An antibody approaching this site on a MarR family transcriptional regulator from Actinomycetota faced a chemically mixed surface. Acidic and basic side chains lay among nonpolar ones on helices and short loops, so the binder had to cover greasy patches while accommodating charges of both signs. All structures and effects on binding described here were computed by structure prediction, and none was measured.

Target sequence: MTIASNTFGTALIGQTEKALNAILERQLAGTGVTEPQWVTLTLAVVGGGDLDRDELVGRVGAATRFSPAAVRERIGELSAAGLLRDGGDGRIQVTDEGRARFTQVRAAIGPITERLWGDLPVEDLAAAGRVLAVVLDRAHGELADA

Starting antibody Fv: VH: QVQLKESGPGLVAPSQSLSITCTVSGFSLTSYAVNWVRQPPGKGLEWLGMIRLRGTTSYNSALKSRLSISKDNSKSQVFLKMNSLHTDDTARYYCARRINNAFDYWGQGTTLTVSS VL: DIQMTQSPASLSASVGETVTITCRASGNIEVDLAWYQQKQGKSPQLLVYYAVALADGVPSRFSGSGSGTQYSLKINSLQPEDFGSYYCQHSDSTTSTFGGGTKLEIK

Modelled complex:
Amino acid sequence: MTIASNTFGTALIGQTEKALNAILERQLAGTGVTEPQWVTLTLAVVGGGDLDRDELVGRVGAATRFSPAAVRERIGELSAAGLLRDGGDGRIQVTDEGRARFTQVRAAIGPITERLWGDLPVEDLAAAGRVLAVVLDRAHGELADA
Amino acid sequence: QVQLKESGPGLVAPSQSLSITCTVSGFSLTSYAVNWVRQPPGKGLEWLGMIRLRGTTSYNSALKSRLSISKDNSKSQVFLKMNSLHTDDTARYYCARRINNAFDYWGQGTTLTVSS
Amino acid sequence: DIQMTQSPASLSASVGETVTITCRASGNIEVDLAWYQQKQGKSPQLLVYYAVALADGVPSRFSGSGSGTQYSLKINSLQPEDFGSYYCQHSDSTTSTFGGGTKLEIK
């Protein structure tokens, strides 16, 4: 039995993220894709599958807080694995294998997230999402001011 | 083999209530959400509501006051009830299995006609 | 609730042509978008999920694309069996919304 408080705050958010990330890592273990590579591939797919490389680097950096150099290293690894490719003129493209890998992982995750929160009250999920979105935006502002 | 089959009364008078049963096979209702969708003759698809793994529900906000979805996991059945029927409720009613934020299997649908 | 605006409402094309159907969401749906085909008198059938993934058995001449609020279904080299109605859909764990549909007629 956990003793963790259900009071909104940094401890609960951090514990939740760590548990969710551990579940994601378990699902990635058999796919040959690391978690930072997964975030990069996901944002490439969500960004339309053909996008400006520097734009992709920026989106991944904002989501992960990784340096541009670290993100470019992940793009290189995904390209070497055949999941991304150079589209010319500064573009990066998701390959057919990249889309298949994205779908494989999303299909493994989907049932799990349904078990984790699919039956929670709609209004509670909406409220939690609104609060976390506001806090995240303010946190980005705090980081920018430093 | 995943299958969903709807059964209902076919013809119902206005102001009465509708009860449609979706019988599923090839999967457990504790593992997948089931959704209800209707299609009036010659028109598009309209989502009605869903019942999730542990029995919670959500509904189309425009119809919520008249809808109720329930299930019996042991009988592999999902039930749609709609009160205060109007002729505008004439449609084909489908149940569908939800996964990957999409409906991968649909029943054949059952036609409801609301007429005097 | 997310609203889905689908266009065009109807479309005529010849066998062998390439057609594109579009769907616009009223807010960012982050690739939570599916496409369905419904042939006359039949149930809808899933074509695409997560905006880009083909469902099992769907011919490779179908492809989905898009991000954010703008999504497309493309049908290359249109075949006679492709006529019918097409619907986009956004679905999450709480709600689902269909687009208004596109009737594809073969010339």
């Amino acid at each position: 039995m956990t003793i963790a408080s259900n009071t909104f705050g940094t401890a609960l958010i951090g514990q939740t993220e760590k548990a969710l990330n551990a579940i994601l890592e378990r699902q990635l273990a058999g796919t040959g894709v690391t978690e930072p590579q997964w975030v990069t591939l996901t944002l490439a797919v969500v960004g339309g599958g053909d996008l400006d490389r520097d734009e992709l680097v920026g989106r991944v950096g904002a989501a992960t807080r990784f340096s541009p150099a670290a993100v470019r290293e992940r793009i290189g690894e995904l390209s070497a694995a055949g999941l991304l490719r150079d589209g010319g003129d500064g573009r990066i493209q998701v390959t057919d294998e990249g889309r298949a890998r994205f779908t494989q992982v999303r299909a493994a995750i989907g049932p799990i997230t349904e078990r984790l929160w699919g039956d929670l009250p709609v209004e509670d999920l909406a409220a939690a999402g609104r609060v976390l979105a506001v806090v995240l935006d303010r946190a980005h502002g705090e980081l920018a001011d430093a | 083999q995943v299958q969903l089959k709807e059964s209902g009364p076919g013809l119902v008078a206005p102001s009465q209530s509708l009860s449609i049963t979706c019988t599923v096979s090839g999967f457990s209702l504790t593992s997948y959400a089931v959704n209800w969708v209707r299609q009036p003759p010659g028109k598009g698809l309209e989502w009605l509501g869903m019942i999730r793994l542990r029995g919670t529900t959500s509904y189309n906000s425009a119809l919520k006051s008249r809808l109720s979805i329930s299930k019996d996991n042991s009988k592999s059945q999902v039930f749609l009830k709609m009160n205060s029927l109007h002729t505008d409720d004439t449609a084909r009613y489908y149940c569908a299995r939800r996964i990957n934020n999409a409906f991968d299997y649909w029943g054949q649908g059952t036609t409801l006609t609301v007429s005097s | 609730d997310i609203q889905m605006t689908q266009s065009p409402a109807s479309l005529s094309a010849s066998v062998g042509e390439t057609v594109t159907i579009t769907c616009r969401a009223s807010g960012n749906i982050e690739v939570d978008l599916a496409w369905y085909q419904q042939k006359q008198g039949k149930s809808p059938q899933l074509l695409v999920y997560y905006a880009v993934a083909l469902a099992d058995g769907v011919p490779s001449r179908f492809s989905g694309s898009g991000s954010g609020t703008q999504y497309s279904l493309k049908i290359n080299s249109l075949q006679p069996e492709d006529f019918g109605s097409y619907y986009c859909q956004h679905s999450d764990s709480t709600t689902s919304t269909f687009g208004g549909g596109t009737k594809l007629e073969i010339k």

Binder residues carry the prefix H: or L: for the heavy or light chain and are numbered sequentially along each; residues without a prefix belong to the target. In the starting model, CDR-H2 lay against R115, G118 and D119, H:R98 paired with E114, and L:D32 paired with R106. Other light-chain residues reached V46, G47, T103 and V122. Each design was made from, and compared with, the best one so far, called the parent sequence.

## Design 1: CDR-H2

Carrying H:L53→N, the binder was predicted to bind worse than the parent sequence. The leucine had rested against R115, whereas asparagine made no lasting contact. An arginine offers a stretch of hydrocarbon below its charged tip, and a small polar amide was probably a poorer partner for it.

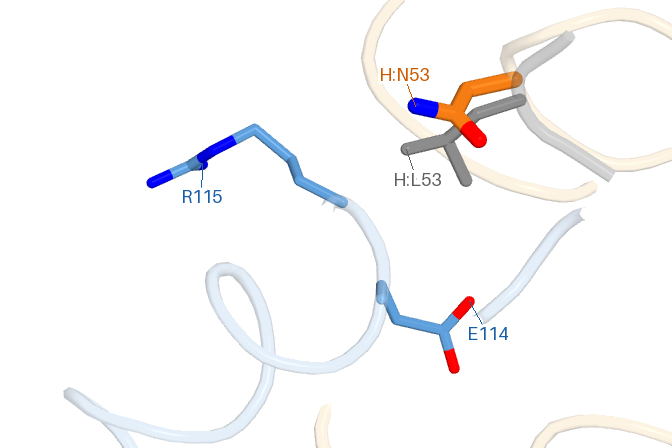
H:L53→N beside target E114 and R115, with the old side chain in gray, the new one in orange and target residues in blue. These views use one predicted model apiece and draw its polar contacts as dashes; the discussion ignores those that don't recur across predictions.

## Design 2: CDR-L2

The L:Y50→R variant was dropped, with far worse predicted binding. The tyrosine had lain against R106, and with arginine in its place the complex could not be modelled reliably. There were thus no new contacts to interpret, but exchanging an aromatic ring for a positive charge beside another arginine was a plausible cause.

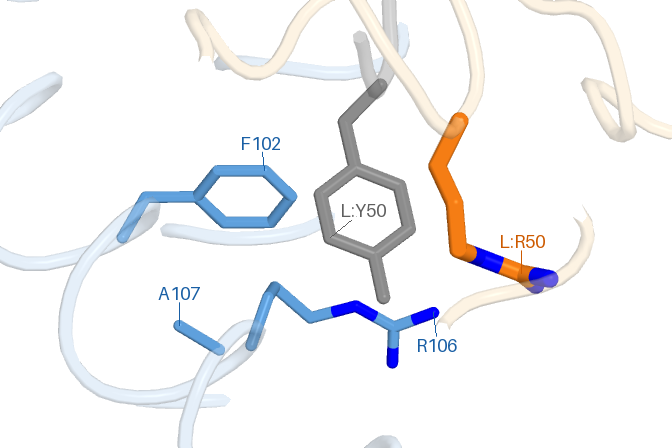
L:Y50→R with target F102, R106 and A107.

## Design 3: CDR-H2 and CDR-H3

It would seem that H:S58→D/H:R98→L left predicted affinity lower. H:R98 had formed a salt bridge with E114, which leucine could not replace. H:S58 had only grazed V122, and aspartate found no regular partner there; L:Y49 also lost touch with T103. The missing ion pair was the likelier cause, although neither substitution was tried alone.

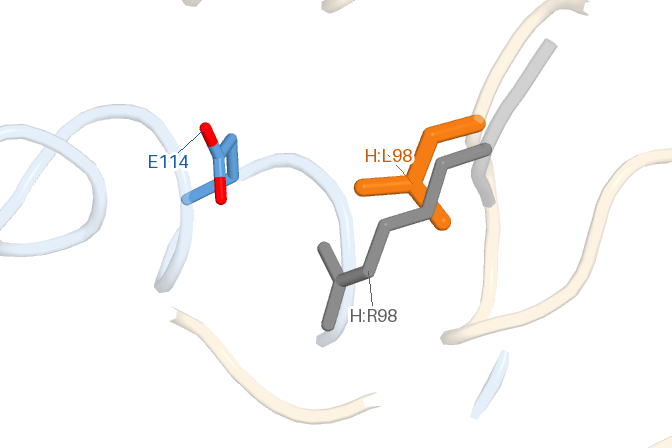
H:R98→L with target E114.

## Design 4: CDR-H2

With H:R54→E, the binder was expected to bind worse than the parent sequence. The arginine had hydrogen-bonded to the backbone of R115 and formed a salt bridge with D119. Glutamate kept neither interaction, presumably because it brought a negative charge toward an aspartate. The light chain's contacts with G47 and V122 disappeared as well.

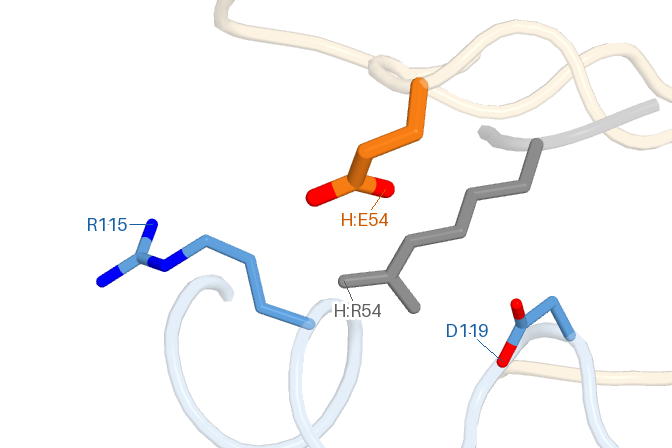
H:R54→E with target R115 and D119.

## Design 5: CDR-H2, CDR-L2 and CDR-L3

The H:T56→G/L:A51→Y/L:T94→Q/L:T95→L variant was predicted to bind better and became the parent sequence. Where alanine had made no consistent contact, L:Y51 reached V45, lying against it and hydrogen-bonding to its backbone. L:Q94 kept the threonine's contact with V122 and extended to L125, while L:V31 picked up F102.

Glycine at H:56 gave up the threonine's hydrogen bond to the D119 backbone and only brushed that residue. Position L:95 stayed clear of the target in this model. The longer reach of the new tyrosine and glutamine may have supplied the gain, but the substitutions could not be credited separately.

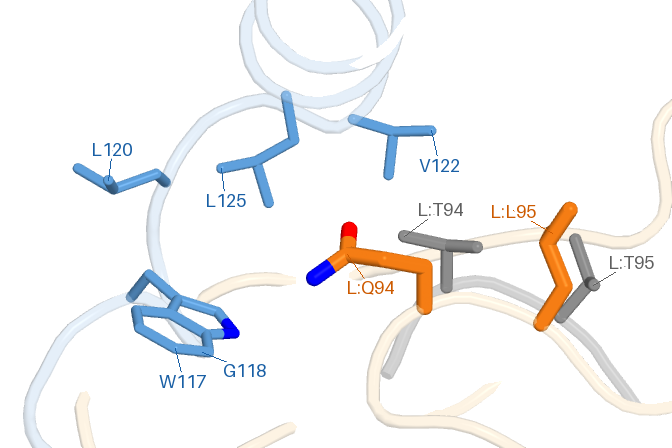
L:T94→Q/L:T95→L with target W117, G118, L120, V122 and L125.

## Design 6: CDR-L1 and CDR-L2

L:D32→Q/L:Y51→S appeared to leave predicted affinity much lower. Neutral glutamine lost the aspartate's salt bridge with R106, and serine, far shorter than tyrosine, lost both the packing and the hydrogen bond at V45. L:V31 also came away from F102. Either substitution, or both, could have caused the fall.

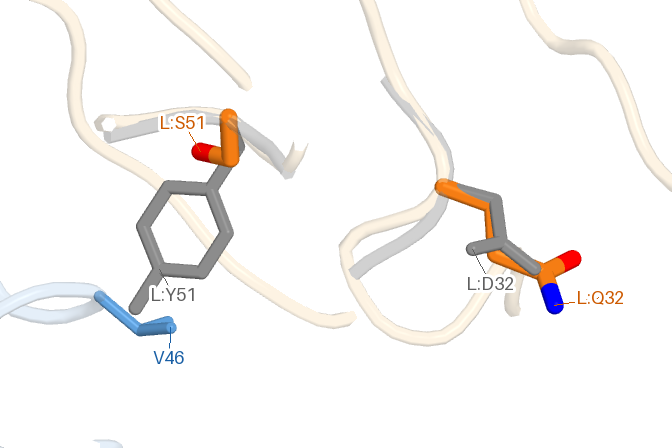
L:D32→Q/L:Y51→S near target V46, with the old binder laid onto the new pose.

## Design 7: CDR-L2

Carrying L:V52→F, the binder was predicted to bind better than the parent sequence, which it replaced. Valine had touched only R99, whereas phenylalanine spanned V45, R99 and F102. Nearby, L:Y50 gained T103 and L:Y51 gained G48. This substitution was made alone, and its benefit probably came from a broad ring covering nonpolar surface beyond the valine's reach.

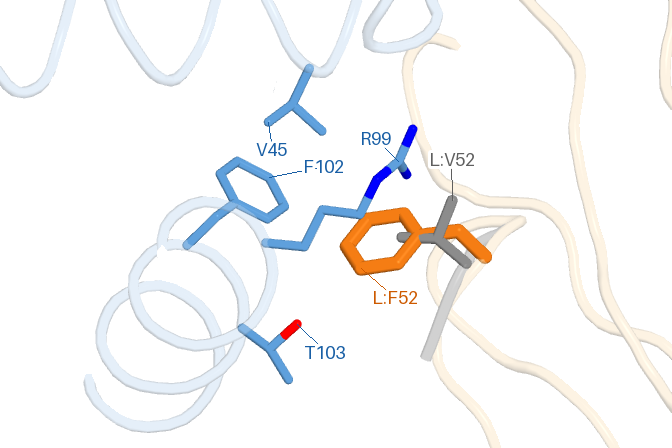
L:V52→F with target V45, R99, F102 and T103.

## Design 8: CDR-L2

The L:F52→I variant was set aside, as it was predicted to bind worse. Isoleucine retained R99 but lost V45 and F102, and a new contact between L:A53 and T103 did not make up the difference. Hydrophobicity alone seemed insufficient, since this branched side chain behaved much like the original valine.

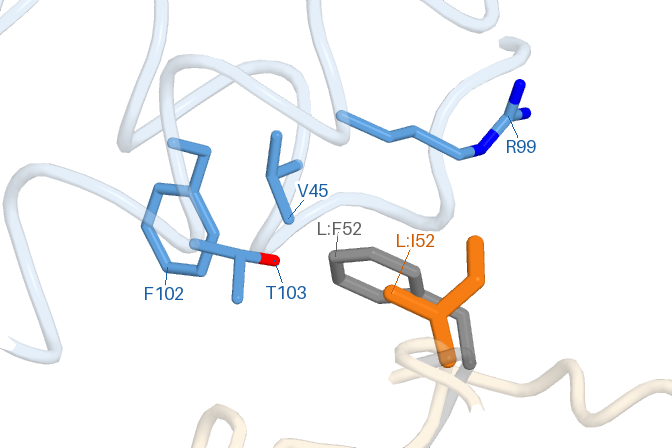
L:F52→I with target V45, R99, F102 and T103.

## Design 9: CDR-H1 and CDR-H2

It would seem that H:A33→S/H:R52→G left predicted affinity higher, and both substitutions were carried forward. Their own contacts did not explain the gain. Serine merely skimmed E114, and glycine surrendered the arginine's packing and hydrogen bond at G118 for a faint touch on D119. L:Y51 also lost G48.

The neighbours offered a clue: H:L53 and H:R54 both gained packing against R115, and H:R54 made a backbone hydrogen bond to D119. Removing a bulky side chain may have let CDR-H2 settle against the target, though a contribution from the serine could not be excluded.

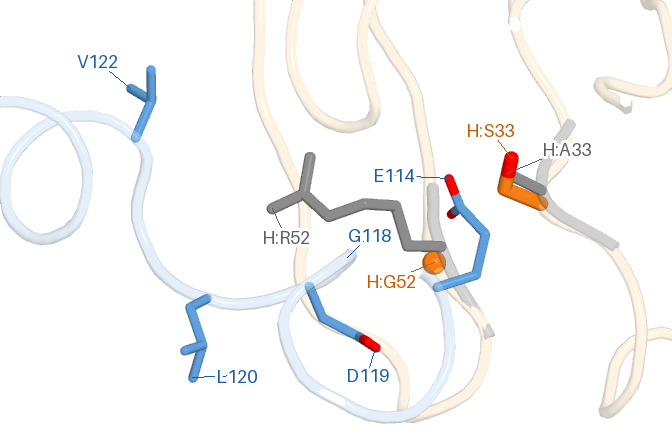
H:A33→S/H:R52→G with target E114, G118, D119, L120 and V122.

## Design 10: CDR-H2, CDR-L1 and CDR-L2

With H:G52→F/H:G56→P/L:V31→A/L:Y51→V, the binder was computed to bind far worse than the parent sequence. Phenylalanine lay against G118 and D119, and proline against D119, but the backbone hydrogen bonds that H:R54, H:G55 and H:G56 had made to D119 were gone. Proline has no amide hydrogen to donate, and either replacement could have distorted the loop. H:R54 formed a salt bridge with D119 instead and lost its packing against R115.

In the light chain, alanine loosened the valine's hold on V46 and F102, and L:V51 failed to reach V45. The damage could have come from either chain.

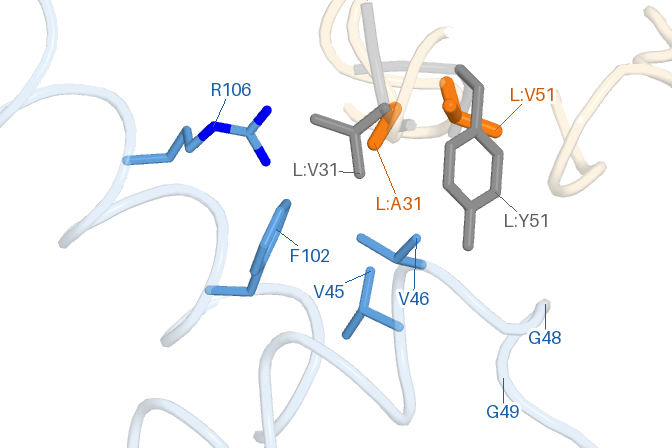
L:V31→A/L:Y51→V with target V45, V46, G48, G49, F102 and R106.

## Design 11: CDR-H2 and CDR-L2

The H:G52→D/L:Y51→R variant was dropped, its predicted binding far weaker. Aspartate contacted G118 and hydrogen-bonded to the D119 backbone, but placed a negative charge close to both E114 and D119. H:R54 and H:G55 lost their backbone bonds to D119, and H:R54 its packing against R115. L:R51 preserved the hydrogen bond to V45 while shifting its packing to G48. Repulsion at H:52 was a reasonable suspect, though the loss of the tyrosine ring may have added to it.

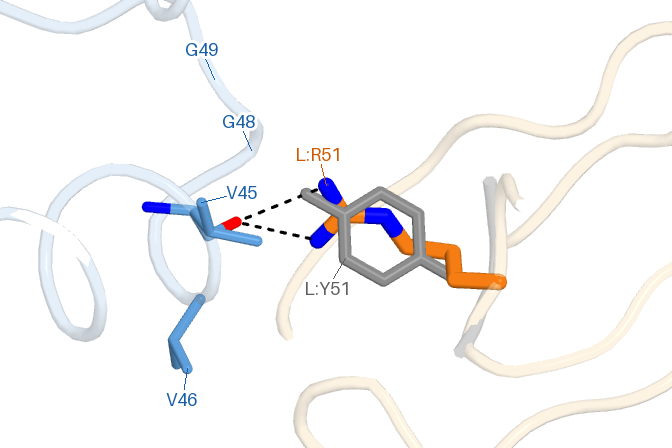
L:Y51→R with target V45, V46, G48 and G49.

## Design 12: CDR-H2

H:R54→H seemed to leave predicted affinity about where it was, and the parent sequence stood. Histidine kept the hydrogen bond to the R115 backbone and the backbone bond to D119, while its packing moved from R115 to D119. With the loop seated this way, a full positive charge appeared unnecessary.

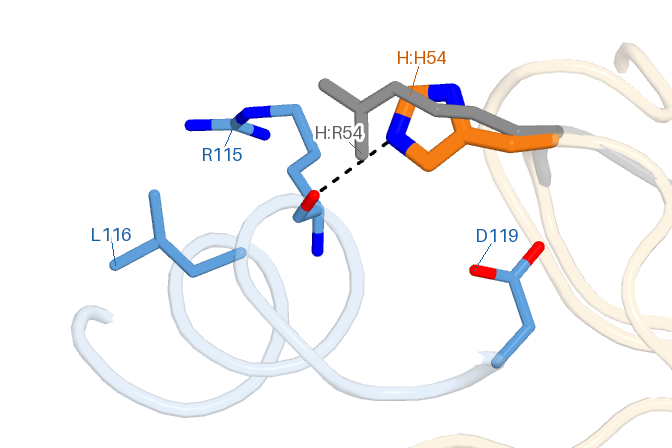
H:R54→H with target R115, L116 and D119.

## Design 13: CDR-H2

Carrying H:R54→K, the binder was predicted to bind much like the parent sequence, so arginine was retained. Lysine lost the hydrogen bond and packing at R115, but lay against D119 and preserved the backbone bond to it. That bond was common to arginine, histidine and lysine, suggesting some freedom in the side chain. The glutamate tried in the starting background suggested that this freedom did not extend to an acid.

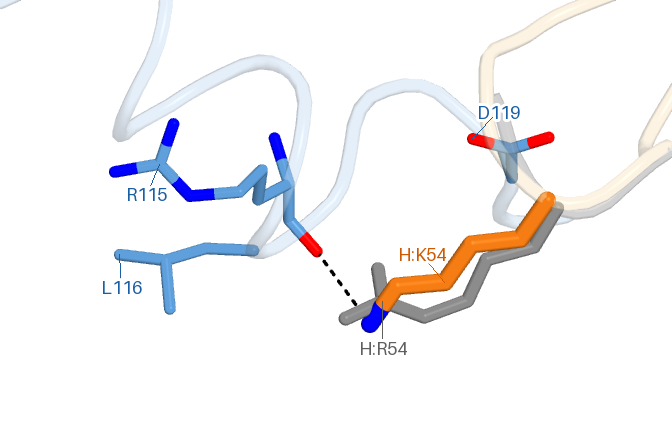
H:R54→K with target R115, L116 and D119.

## Design 14: CDR-L2 and CDR-L3

The L:F52→V/L:Q94→Y variant was rejected, with a large predicted loss of binding. Valine again touched only R99, and L:Y50 lost F102 and T103. In the parent sequence, L:Q94 had hydrogen-bonded to the backbone of W117 and G118; tyrosine kept the packing against V122 and L125 but lacked those bonds. New contacts from H:N100 to A107 and L:A53 to T103 did not compensate. Undoing the substitution of design 7 probably explained part of the loss, leaving the tyrosine's share uncertain.

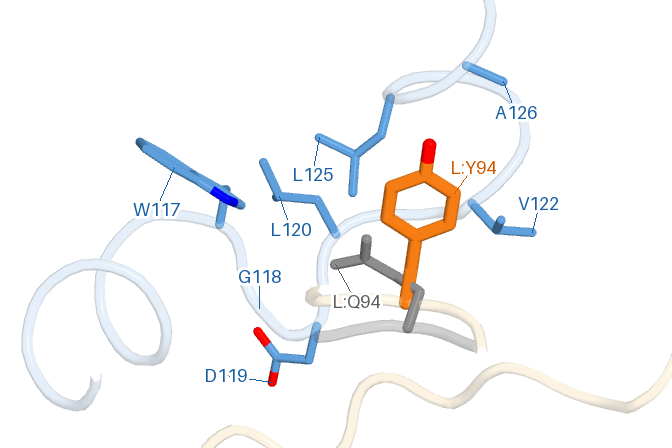
L:Q94→Y with target W117, G118, D119, L120, V122, L125 and A126.

## Design 15: CDR-H2 and CDR-L3

It would seem that H:G56→I/L:Q94→W left predicted affinity lower. Tryptophan covered G118, V122 and L125, and traded the glutamine's hydrogen bonds for one to the L120 backbone. Isoleucine lay against D119, but the backbone bonds from H:54 through H:56 vanished and H:L53 lost R115. As in design 10, H:R54 switched to a salt bridge with D119. A branched residue may have disturbed a turn that suited glycine, although the tryptophan could also have contributed.

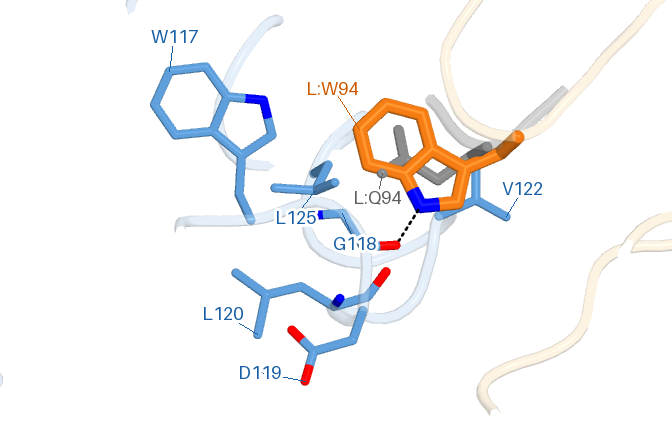
L:Q94→W with target W117, G118, D119, L120, V122 and L125.

## Design 16: CDR-L2 and CDR-L3

With L:Y51→A/L:F52→V/L:D92→N/L:Q94→P, the binder was predicted to bind far worse than the parent sequence. Restoring the starting residues in CDR-L2 removed their contacts with V45 and F102, and L:Y50 lost F102 too. Proline stayed against V122 and L125 but could not supply the glutamine's hydrogen bonds. Neither residue at L:92 engaged the target. The heavy chain lost packing against E114 and R115, and the contacts with A107 and T103 seen in design 14 returned. Losing both rings and the glutamine amide was the likeliest explanation.

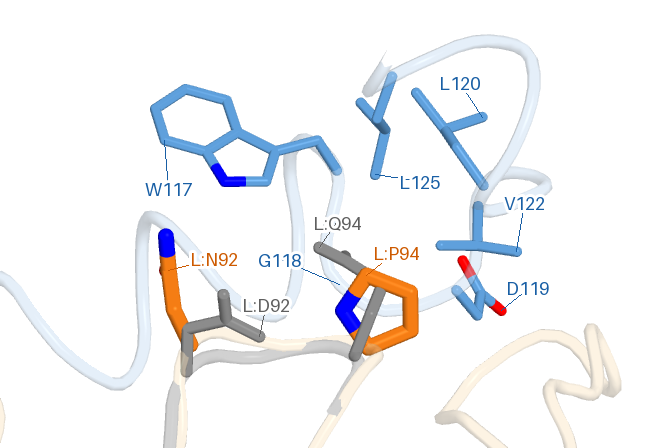
L:D92→N/L:Q94→P with target W117, G118, D119, L120, V122 and L125.

## Design 17: CDR-H1, CDR-L2 and CDR-L3

The H:S33→N/L:Y51→L/L:F52→M/L:S93→R variant was not kept, as its predicted binding was weaker. Asparagine added a hydrogen bond to E114, and L:R93 exchanged the serine's contact with G118 for packing against T113 and W117 and a hydrogen bond to T113. However, leucine lost V45, and methionine reached R99 and F102 but not V45. Contacts from L:V31 to V46, L:Y50 to F102 and H:R54 to R115 also fell away, while H:N100 and L:A53 again touched A107 and T103. The gains apparently did not offset the loss of aromatic coverage, though each substitution's own effect remained unknown.

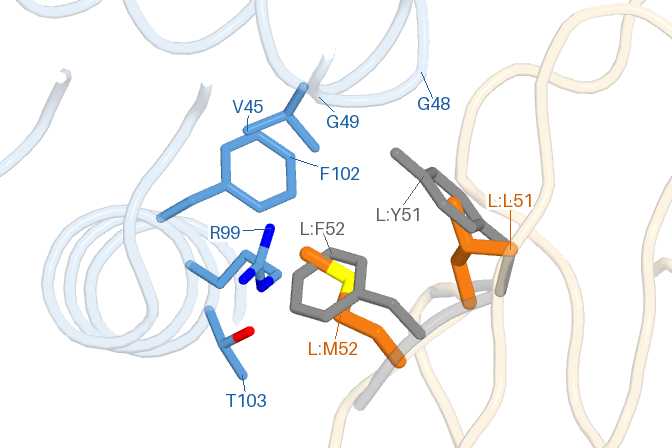
L:Y51→L/L:F52→M with target V45, G48, G49, R99, F102 and T103.

## The resulting binder

The best design overall was design 9, which combined H:A33→S/H:R52→G/H:T56→G with L:A51→Y/L:V52→F/L:T94→Q/L:T95→L. It was predicted to bind far better than the starting antibody, and its interface was modelled with confidence. That model also showed L:L95 against V122 and a salt bridge between framework H:K64 and E123.

Final antibody Fv: VH: QVQLKESGPGLVAPSQSLSITCTVSGFSLTSYSVNWVRQPPGKGLEWLGMIGLRGGTSYNSALKSRLSISKDNSKSQVFLKMNSLHTDDTARYYCARRINNAFDYWGQGTTLTVSS VL: DIQMTQSPASLSASVGETVTITCRASGNIEVDLAWYQQKQGKSPQLLVYYYFALADGVPSRFSGSGSGTQYSLKINSLQPEDFGSYYCQHSDSQLSTFGGGTKLEIK

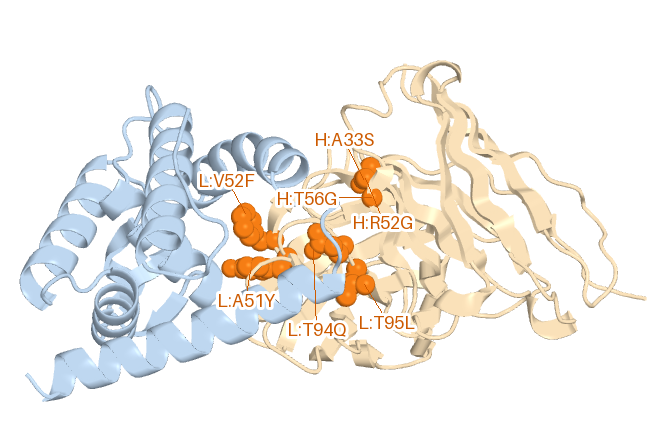
The whole final complex, with the target in pale blue, the binder in pale orange and side chains that differ from the start as orange spheres.

## What the predictions favored

Over V45, R99, F102, T103 and R106, the predictions favored an aromatic CDR-L2. The firmest evidence was for phenylalanine at L:52, which outperformed valine and isoleucine, and for tyrosine over arginine at L:50. Tyrosine at L:51 was supported by its hold on V45, though it was never changed alone.

Along R115, G118 and D119, they favored a CDR-H2 able to approach with its backbone: leucine at H:53, arginine, histidine or lysine at H:54, and glycine at H:52 and H:56. Glutamine at L:94 suited the adjoining surface, combining hydrogen bonds to the W117 and G118 backbone with packing against V122 and L125. The salt bridges from H:R98 to E114 and L:D32 to R106 also appeared worth keeping. Support for the glycines, the glutamine and these ion pairs came only from combined substitutions.

The predictions argued against acids near E114 and D119, a positive charge at L:50, smaller side chains facing V45 and F102, and, more tentatively, bulky or rigid residues in place of the CDR-H2 glycines.